The target is bacterial catabolite control protein A.

Target sequence: MAATIYDIAKLAGVSKSTVSRVLNKQTNISEEAHKKVLQAIKELDYQPSKLARALTSSGFDAIMVISNRSTKTTSGNPYFSEIIHSISVEAERENFDLILQTAKNSEDELQKCLTKIQQKMIKGIIMLSSPADETFFDKIDAYNIPIVVTGKVEGAYQNIYSVDTDNFGDSYALTEFLIQSGHKKNSLYPRSTRLSCLR

Starting binder sequence: MSLSARALARALSSGNRRPVSVFLRIALALMFLQFGDSEEMDRRFERLDRELPPSRRRAFRRIYDSVRDRFERRRR

Here is the predicted structure of the unmutated complex.
Amino acid sequence: MAATIYDIAKLAGVSKSTVSRVLNKQTNISEEAHKKVLQAIKELDYQPSKLARALTSSGFDAIMVISNRSTKTTSGNPYFSEIIHSISVEAERENFDLILQTAKNSEDELQKCLTKIQQKMIKGIIMLSSPADETFFDKIDAYNIPIVVTGKVEGAYQNIYSVDTDNFGDSYALTEFLIQSGHKKNSLYPRSTRLSCLR
Amino acid sequence: MSLSARALARALSSGNRRPVSVFLRIALALMFLQFGDSEEMDRRFERLDRELPPSRRRAFRRIYDSVRDRFERRRR
């Protein structure tokens, strides 16, 4: 018979609520309570069900890595395996699974991304190339899921993080972000964040 | 500071989304791979250290150094 959260709470001498906070990596927990819960988990060999957690929470802890065949990422890219390895290592440290996906074109890419988001199959996306469709991010940013793109992203978005090694592109991306932040629906401070430096 | 660096700083300051930490790590790892030079990365992110509040700076530094150290180990 598998151990439950109730068994952990009894063994650790804390509330079920405290056990749940530790399992969900929340803060507001004393260091003493945290240690007691972790020891109880180890002693009981507790393994939370991924499926049960997905059904009672915001979905699976998975990240999709997607490549678009039409944007011509060469099969001879010397860093492809290193890219996948690096993503894998960092996802593992946070206990995220990877889903590897290909897409025929930008429309297919968008549909595969939206399907996985709506099915709660993923909590984030890594795009190995910038989409050719200029409206792609306009359509997906509303879903509030982090997207990392290897390439340039035009415009200012809430959830899109560009990885771009071009120094010229870095300067323009910052400038565009500053210009666009004054037009964002949720922006209360159209100017720089220098106020945070004064604290 | 680049759009990527600003987006990462925003993610740290919001602190509300659990997947943000993993995406910060992945974004940094991909940047290290693309630059191939940890000193260039250090230069690009130098301003961020100055502009973040102390608690956010410590959190960013911990993650950044973790990814940087792993990159340096693989390069040899």

All structures and outcomes here are computed, and none has been confirmed by experiment.

## Candidate 1

Binder residue S4, in a loop, has no steady target contact, while S21 in helix 2 hydrogen-bonds to target E94. What do S4A and S21I do to the starting design, the first incumbent?

Prediction: Computed binding goes down, and no reliable pose emerges. Isoleucine cannot make serine's hydrogen bond, which may explain the loss.

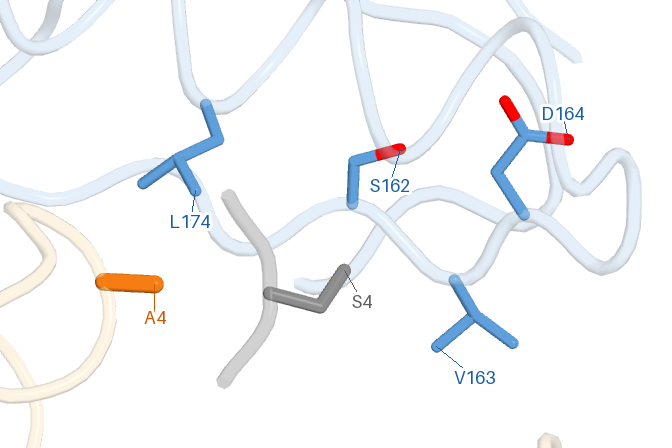
S4A, overlaid on the earlier pose near target S162, V163 and D164, with the old side chain gray, the new one orange and target residues blue. The close-ups each come from a single predicted structure, whose polar contacts are dashed; only those that persist from model to model count as bonds in the text.

## Candidate 2

Binder R44 grazes target N167 and D170, V67 grazes target E90, and R56 has no steady partner. How do R44S, R56K and V67I fare?

Prediction: This is expected to be a weaker binder, with an uncertain pose. Such faint original contacts do not explain why.

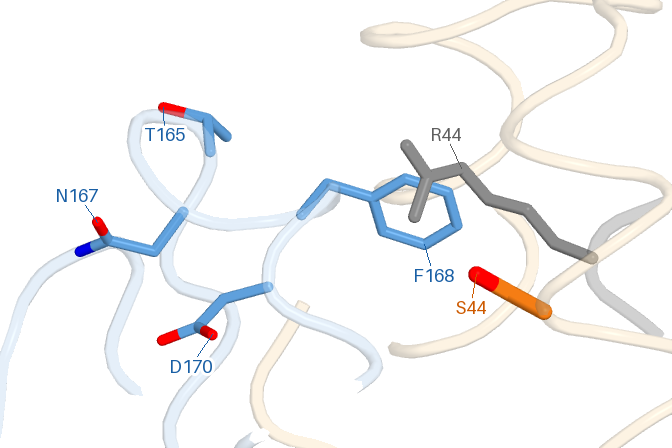
R44S near target N167, F168 and D170.

## Candidate 3

Binder F23 in helix 2 packs against target I63, G124, I125, I126, P146 and V148, while R50 makes no steady contact. What follows from F23Y and R50E?

Prediction: The pair is expected to reduce affinity. Y23 hydrogen-bonds to the target backbone at K123 and G124 but leaves I125, I126 and V148. Its hydroxyl may draw the ring away from the hydrophobic patch, though R50E could also contribute.

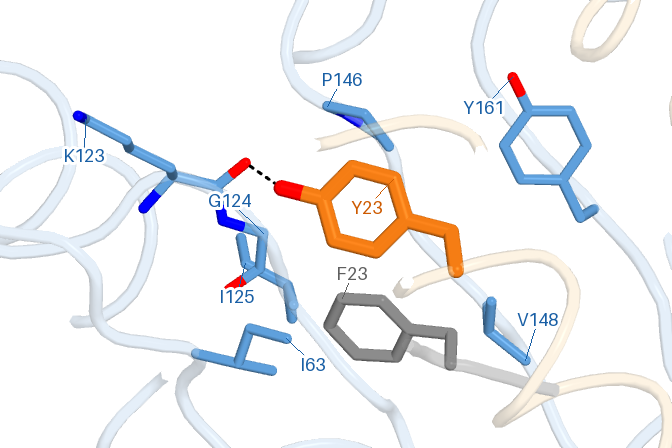
F23Y among target I63, K123, G124 and V148.

## Candidate 4

Binder A11 brushes target Y161, P19 rests on target F96 and K123, and S66 brushes target R93. What happens with A11L, P19L and S66Q?

Prediction: Computed binding goes up, making this the incumbent. In a shifted pose, L11 grazes target P146, L19 packs on F96, and Q66 hydrogen-bonds to R93. Binder R18 also gains a hydrogen bond to the target's N95 backbone. The longer side chains may seat the binder better, but no edit can be credited alone.

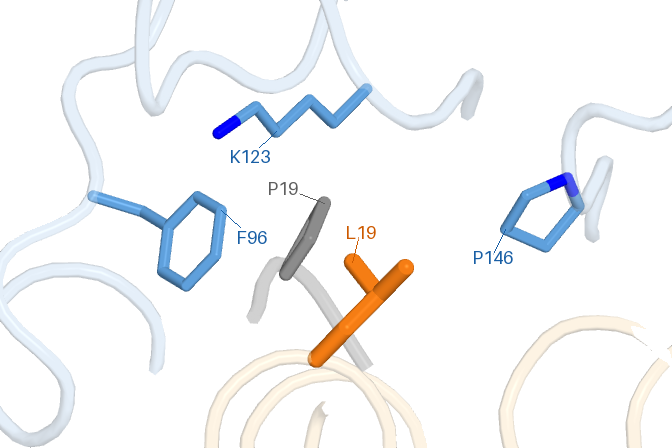
P19L beside target F96, K123 and P146.

## Candidate 5

Binder R18 salt-bridges to target D61, hydrogen-bonds to the E94 and N95 backbone and lies against F96. Binder V22 contacts target I63, A91, E94 and F96, and R56 now meets target G182 and H183. What is the effect of R18K, V22E and R56M?

Prediction: The edits are expected to reduce affinity sharply, leaving no dependable pose. Glutamate probably suits this largely nonpolar site beside target E94 poorly, and lysine may not reproduce arginine's hydrogen bonds.

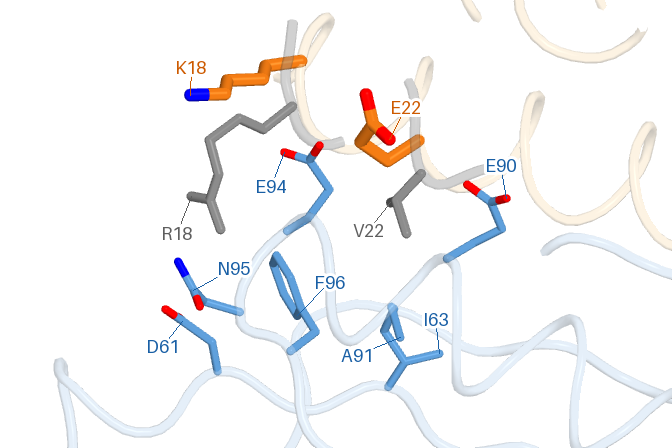
V22E and R18K near target D61, I63, E94 and F96.

## Candidate 6

Binder L30 in helix 2 sits against target I87 and T150, and R44 in helix 3 against target F168. How do L30F and R44G compare with the incumbent?

Prediction: This is expected to be a much weaker binder. F30 additionally reaches target I83, I126, V148 and V163, yet the pose moves and binder R44 and F45's packing on F168 is lost. The ring may be too bulky, or glycine may loosen helix 3.

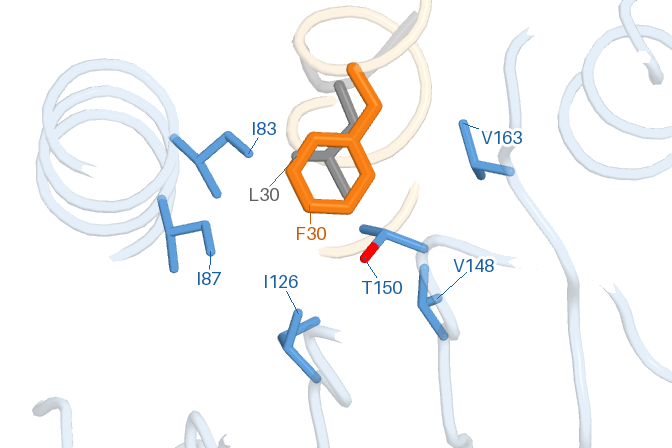
L30F among target I83, I87, T150 and V163.

## Candidate 7

Binder F23 lies on target I63, G124, I126, P146 and V148. What does F23M do by itself?

Prediction: It is expected to enhance affinity and joins the incumbent. M23 keeps the same partners, while binder A27 settles onto target V148 and M31 onto V163. A flexible nonpolar chain plausibly fits this patch better than a rigid ring.

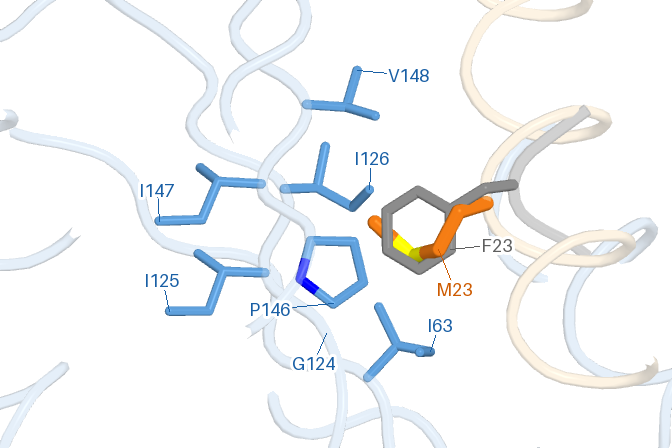
F23M among target I63, I126, P146 and V148.

## Candidate 8

Binder L30 contacts target I87, and R44 contacts target F168. Do L30I and R44F change anything?

Prediction: Computed binding is essentially unchanged, so the incumbent stays. I30 trades target I87 for T150 and V163, and F44 retains F168. One set of nonpolar contacts seems to replace another.

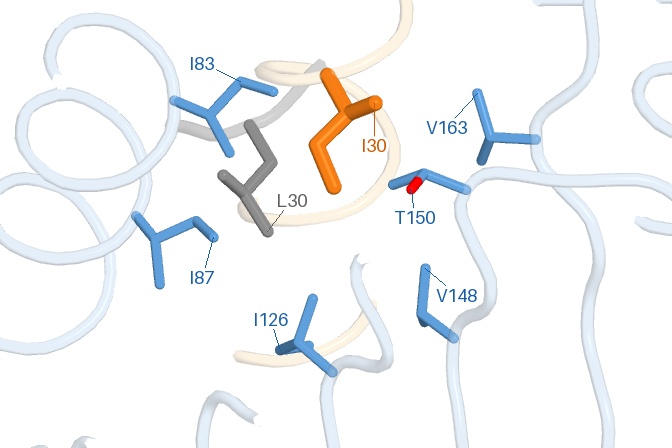
L30I near target I87, T150 and V163.

## Candidate 9

Binder L3, in the opening loop, skims target Y161, while R18 engages target D61, E94, N95 and F96. What comes of L3N and R18M?

Prediction: Computed binding goes down. N3 hydrogen-bonds to the target's G155 backbone and packs on A156, but M18 only grazes E94 and F96. Losing arginine's salt bridge and hydrogen bonds probably outweighs the gain.

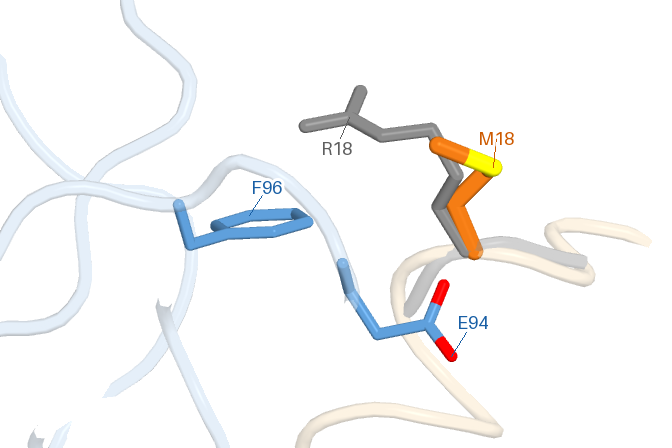
R18M near target E94 and F96, with the old binder overlaid on the new pose.

## Candidate 10

Binder L3 lightly touches target Y161, A7 packs against it, and R74 in helix 4 hydrogen-bonds to target H85. How do L3F, A7D and R74M fare?

Prediction: The result is expected to be a stronger binder and becomes the incumbent. Binder F3 and R10 now pack on target Y161, while D7 and M74 make only glancing contacts. Pairing aromatic rings may help, though the edits are not tested separately.

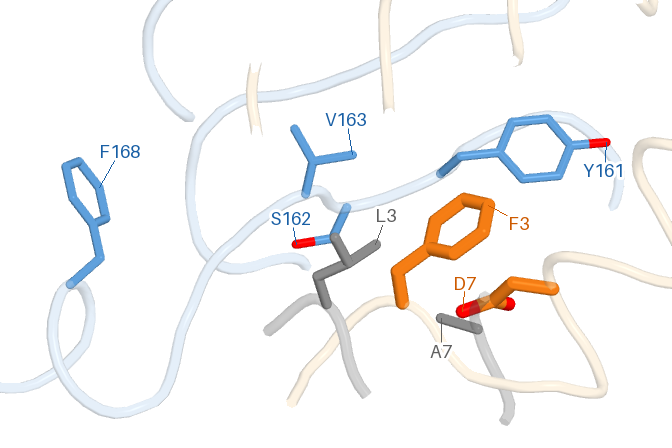
L3F and A7D near target Y161, S162 and V163.

## Candidate 11

Binder R25 in helix 2 salt-bridges to target E90 and E94, close to target R93. Binder G36 and R75 have no steady partners. What do R25E, G36E and R75A do?

Prediction: Computed binding goes down steeply. E25 pairs with target R93 but faces the like charges of E90 and E94, and binder S21 loses its hydrogen bond to E94. Repulsion is the likely cause, since the other edited positions still lack steady contacts.

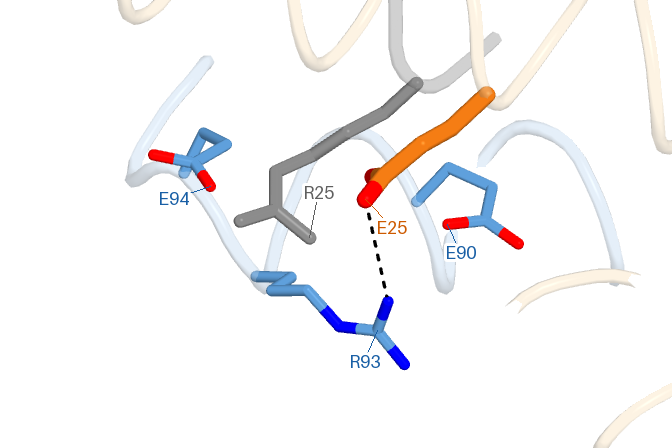
R25E facing target E90, R93 and E94.

## Candidate 12

Binder L19 in helix 2 nestles against target F96, K123 and P146. What is the effect of L19F alone?

Prediction: It is expected to reduce affinity greatly. F19 keeps target F96 and K123 but loses P146, and binder R25's salt bridge to target E90 breaks. The ring probably fits poorly and displaces the helix.

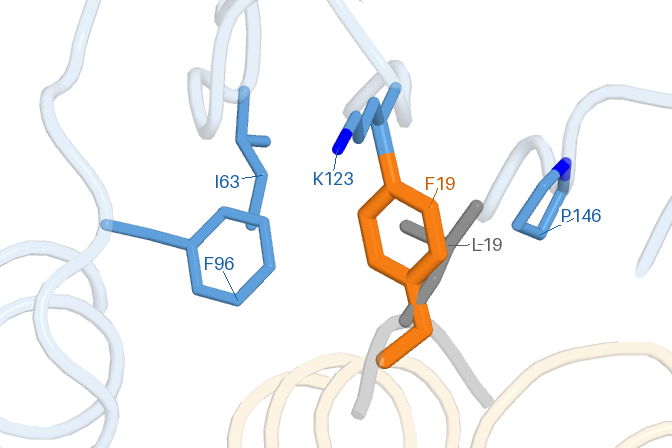
L19F beside target F96, K123 and P146.

## Candidate 13

Binder R25 pairs with target E90 and E94, L30 rests on target I87, and R75 has no steady contact. What follows from R25Q, L30I and R75F?

Prediction: This candidate is expected to be a weaker binder. In a shifted pose, Q25 merely brushes target I87 and E90, I30 meets T74, L128 and T150, and F75 finds Y79. The missing salt bridges are the likeliest reason, as L30I was part of the neutral candidate 8.

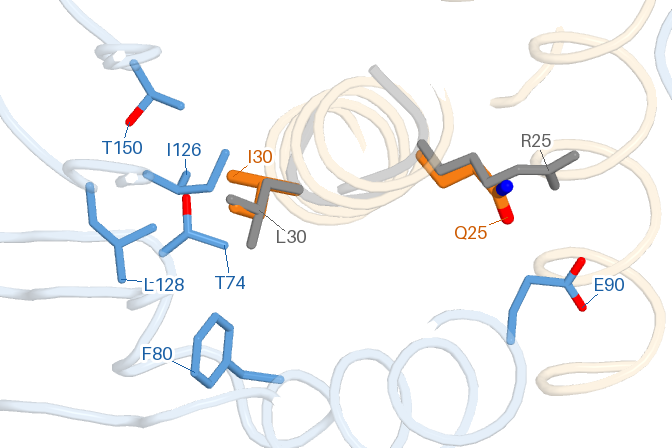
L30I and R25Q near target E90, L128 and T150, with the old binder overlaid on the new pose.

## Candidate 14

With binder L19 still against target F96, K123 and P146, what does L19A do?

Prediction: Computed binding goes down. A19 scarcely reaches target F96 and K123, and binder R18 loses its hydrogen bond to target N95. Alanine seems too small and phenylalanine too large, suggesting that the site prefers leucine's size.

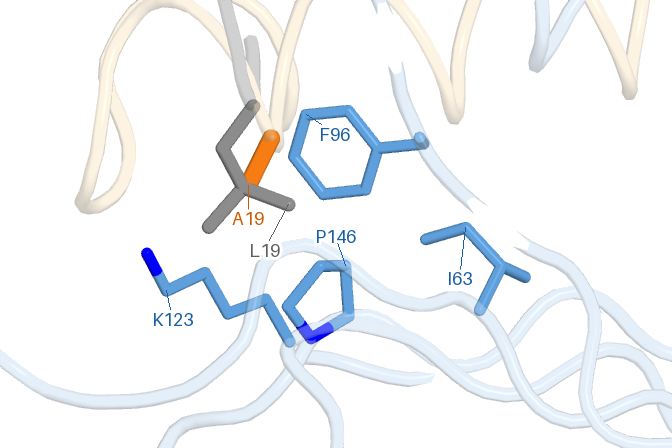
L19A beside target F96, K123 and P146.

## Candidate 15

Binder M1 grazes target D164, L19 contacts target F96, K123 and P146, and V22 contacts target A91, E94 and F96. How do M1L, L19E and V22Y fare?

Prediction: Together they are expected to reduce affinity severely. L1 changes little, and E19 only skims target K123. Y22 reaches target I63 and hydrogen-bonds to the K123 backbone, while binder M23 loses target I63, G124 and I126. Tyrosine may crowd out methionine, and glutamate likely cannot replace leucine's packing.

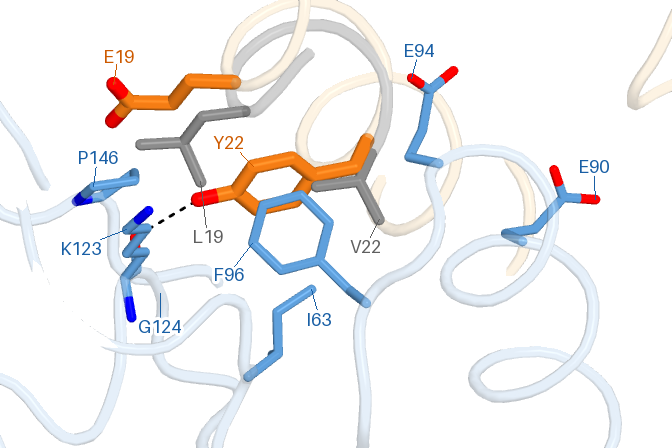
V22Y and L19E near target I63, F96 and K123.

## Candidate 16

Binder R18 holds target D61 and the E94 and N95 backbone, V22 sits against target A91, E94 and F96, and R75 lacks a steady partner. What happens with R18W, V22W and R75H?

Prediction: This is expected to be a far weaker binder, and the pose cannot be placed reliably. Tryptophan cannot form the salt bridge at 18 and probably overfills the space at 22.

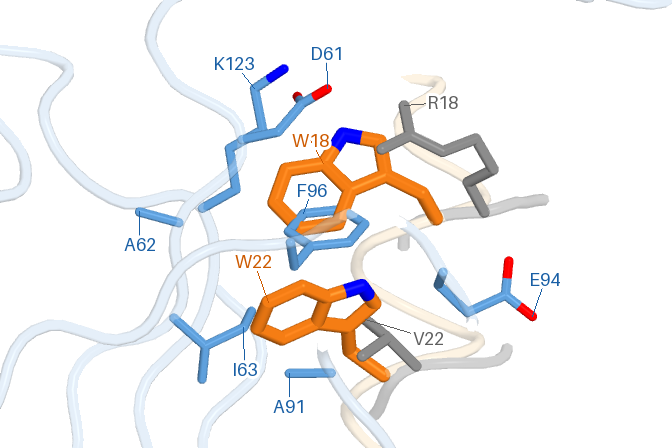
V22W and R18W, overlaid on the earlier pose near target D61, E94 and F96.

## Candidate 17

Binder F35, ending helix 2, brushes target L198, and D37 in the next loop has no steady contact. What do F35M and D37S do?

Prediction: Computed binding goes up, and both edits are kept. Binder M35 and M1 now pack on target T165, while S37 remains without a partner. Methionine's flexibility may help, although removing the charge at 37 could also matter.

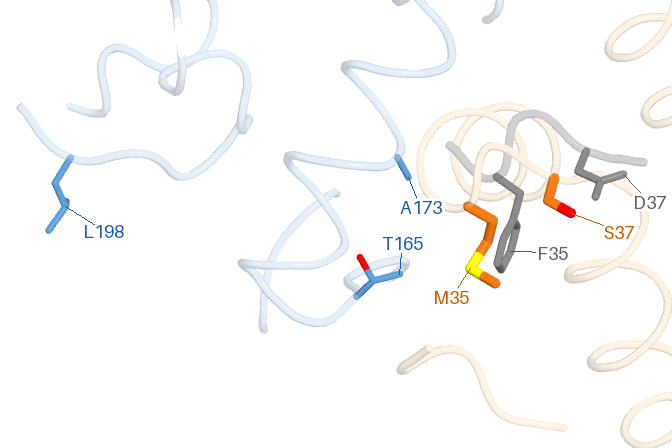
F35M and D37S near target T165, A173 and L198.

## What the target wants

Candidate 17 is the best design overall, carrying L3F, A7D, A11L, P19L, F23M, F35M, D37S, S66Q and R74M. Its interface is confidently modelled, and it is expected to be a much stronger binder than the starting design.

Final binder sequence: MSFSARDLARLLSSGNRRLVSVMLRIALALMFLQMGSSEEMDRRFERLDRELPPSRRRAFRRIYDQVRDRFERMRR

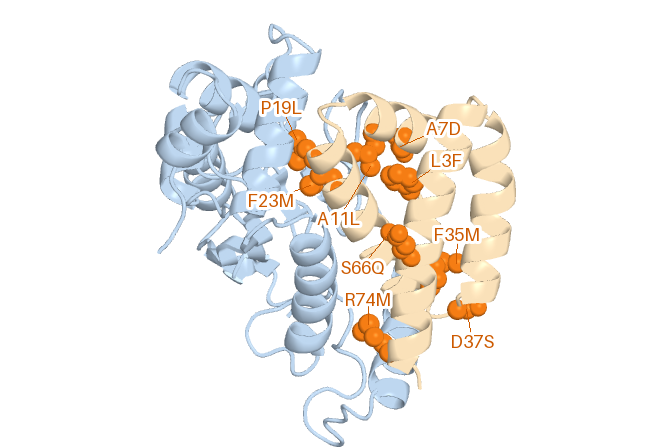
The final complex, with the target pale blue, the binder pale orange and side chains that differ from the start as orange spheres.

The predictions favor an interface carried by binder helix 2, with a core of moderately sized nonpolar side chains. These are leucine at 19 and valine at 22 against target F96, methionine at 23 against target I63, I126, P146 and V148, and leucine or isoleucine at 30 near target T150 and V163. The preferences at 19 and 23 are clearest because edits there were tested alone.

Around this core, they favor arginine at 18 for target D61 and the nearby backbone, arginine at 25 for target E90 and E94, and a hydrogen-bonding serine at 21. Phenylalanine at 3 against target Y161 and methionine at 35 against target T165 accompany further predicted gains.

They argue against aromatic rings at 19, 22, 23 and perhaps 30, alanine at 19, glutamate at 19, 22 or 25, and giving up either arginine, even when the variant makes new contacts elsewhere.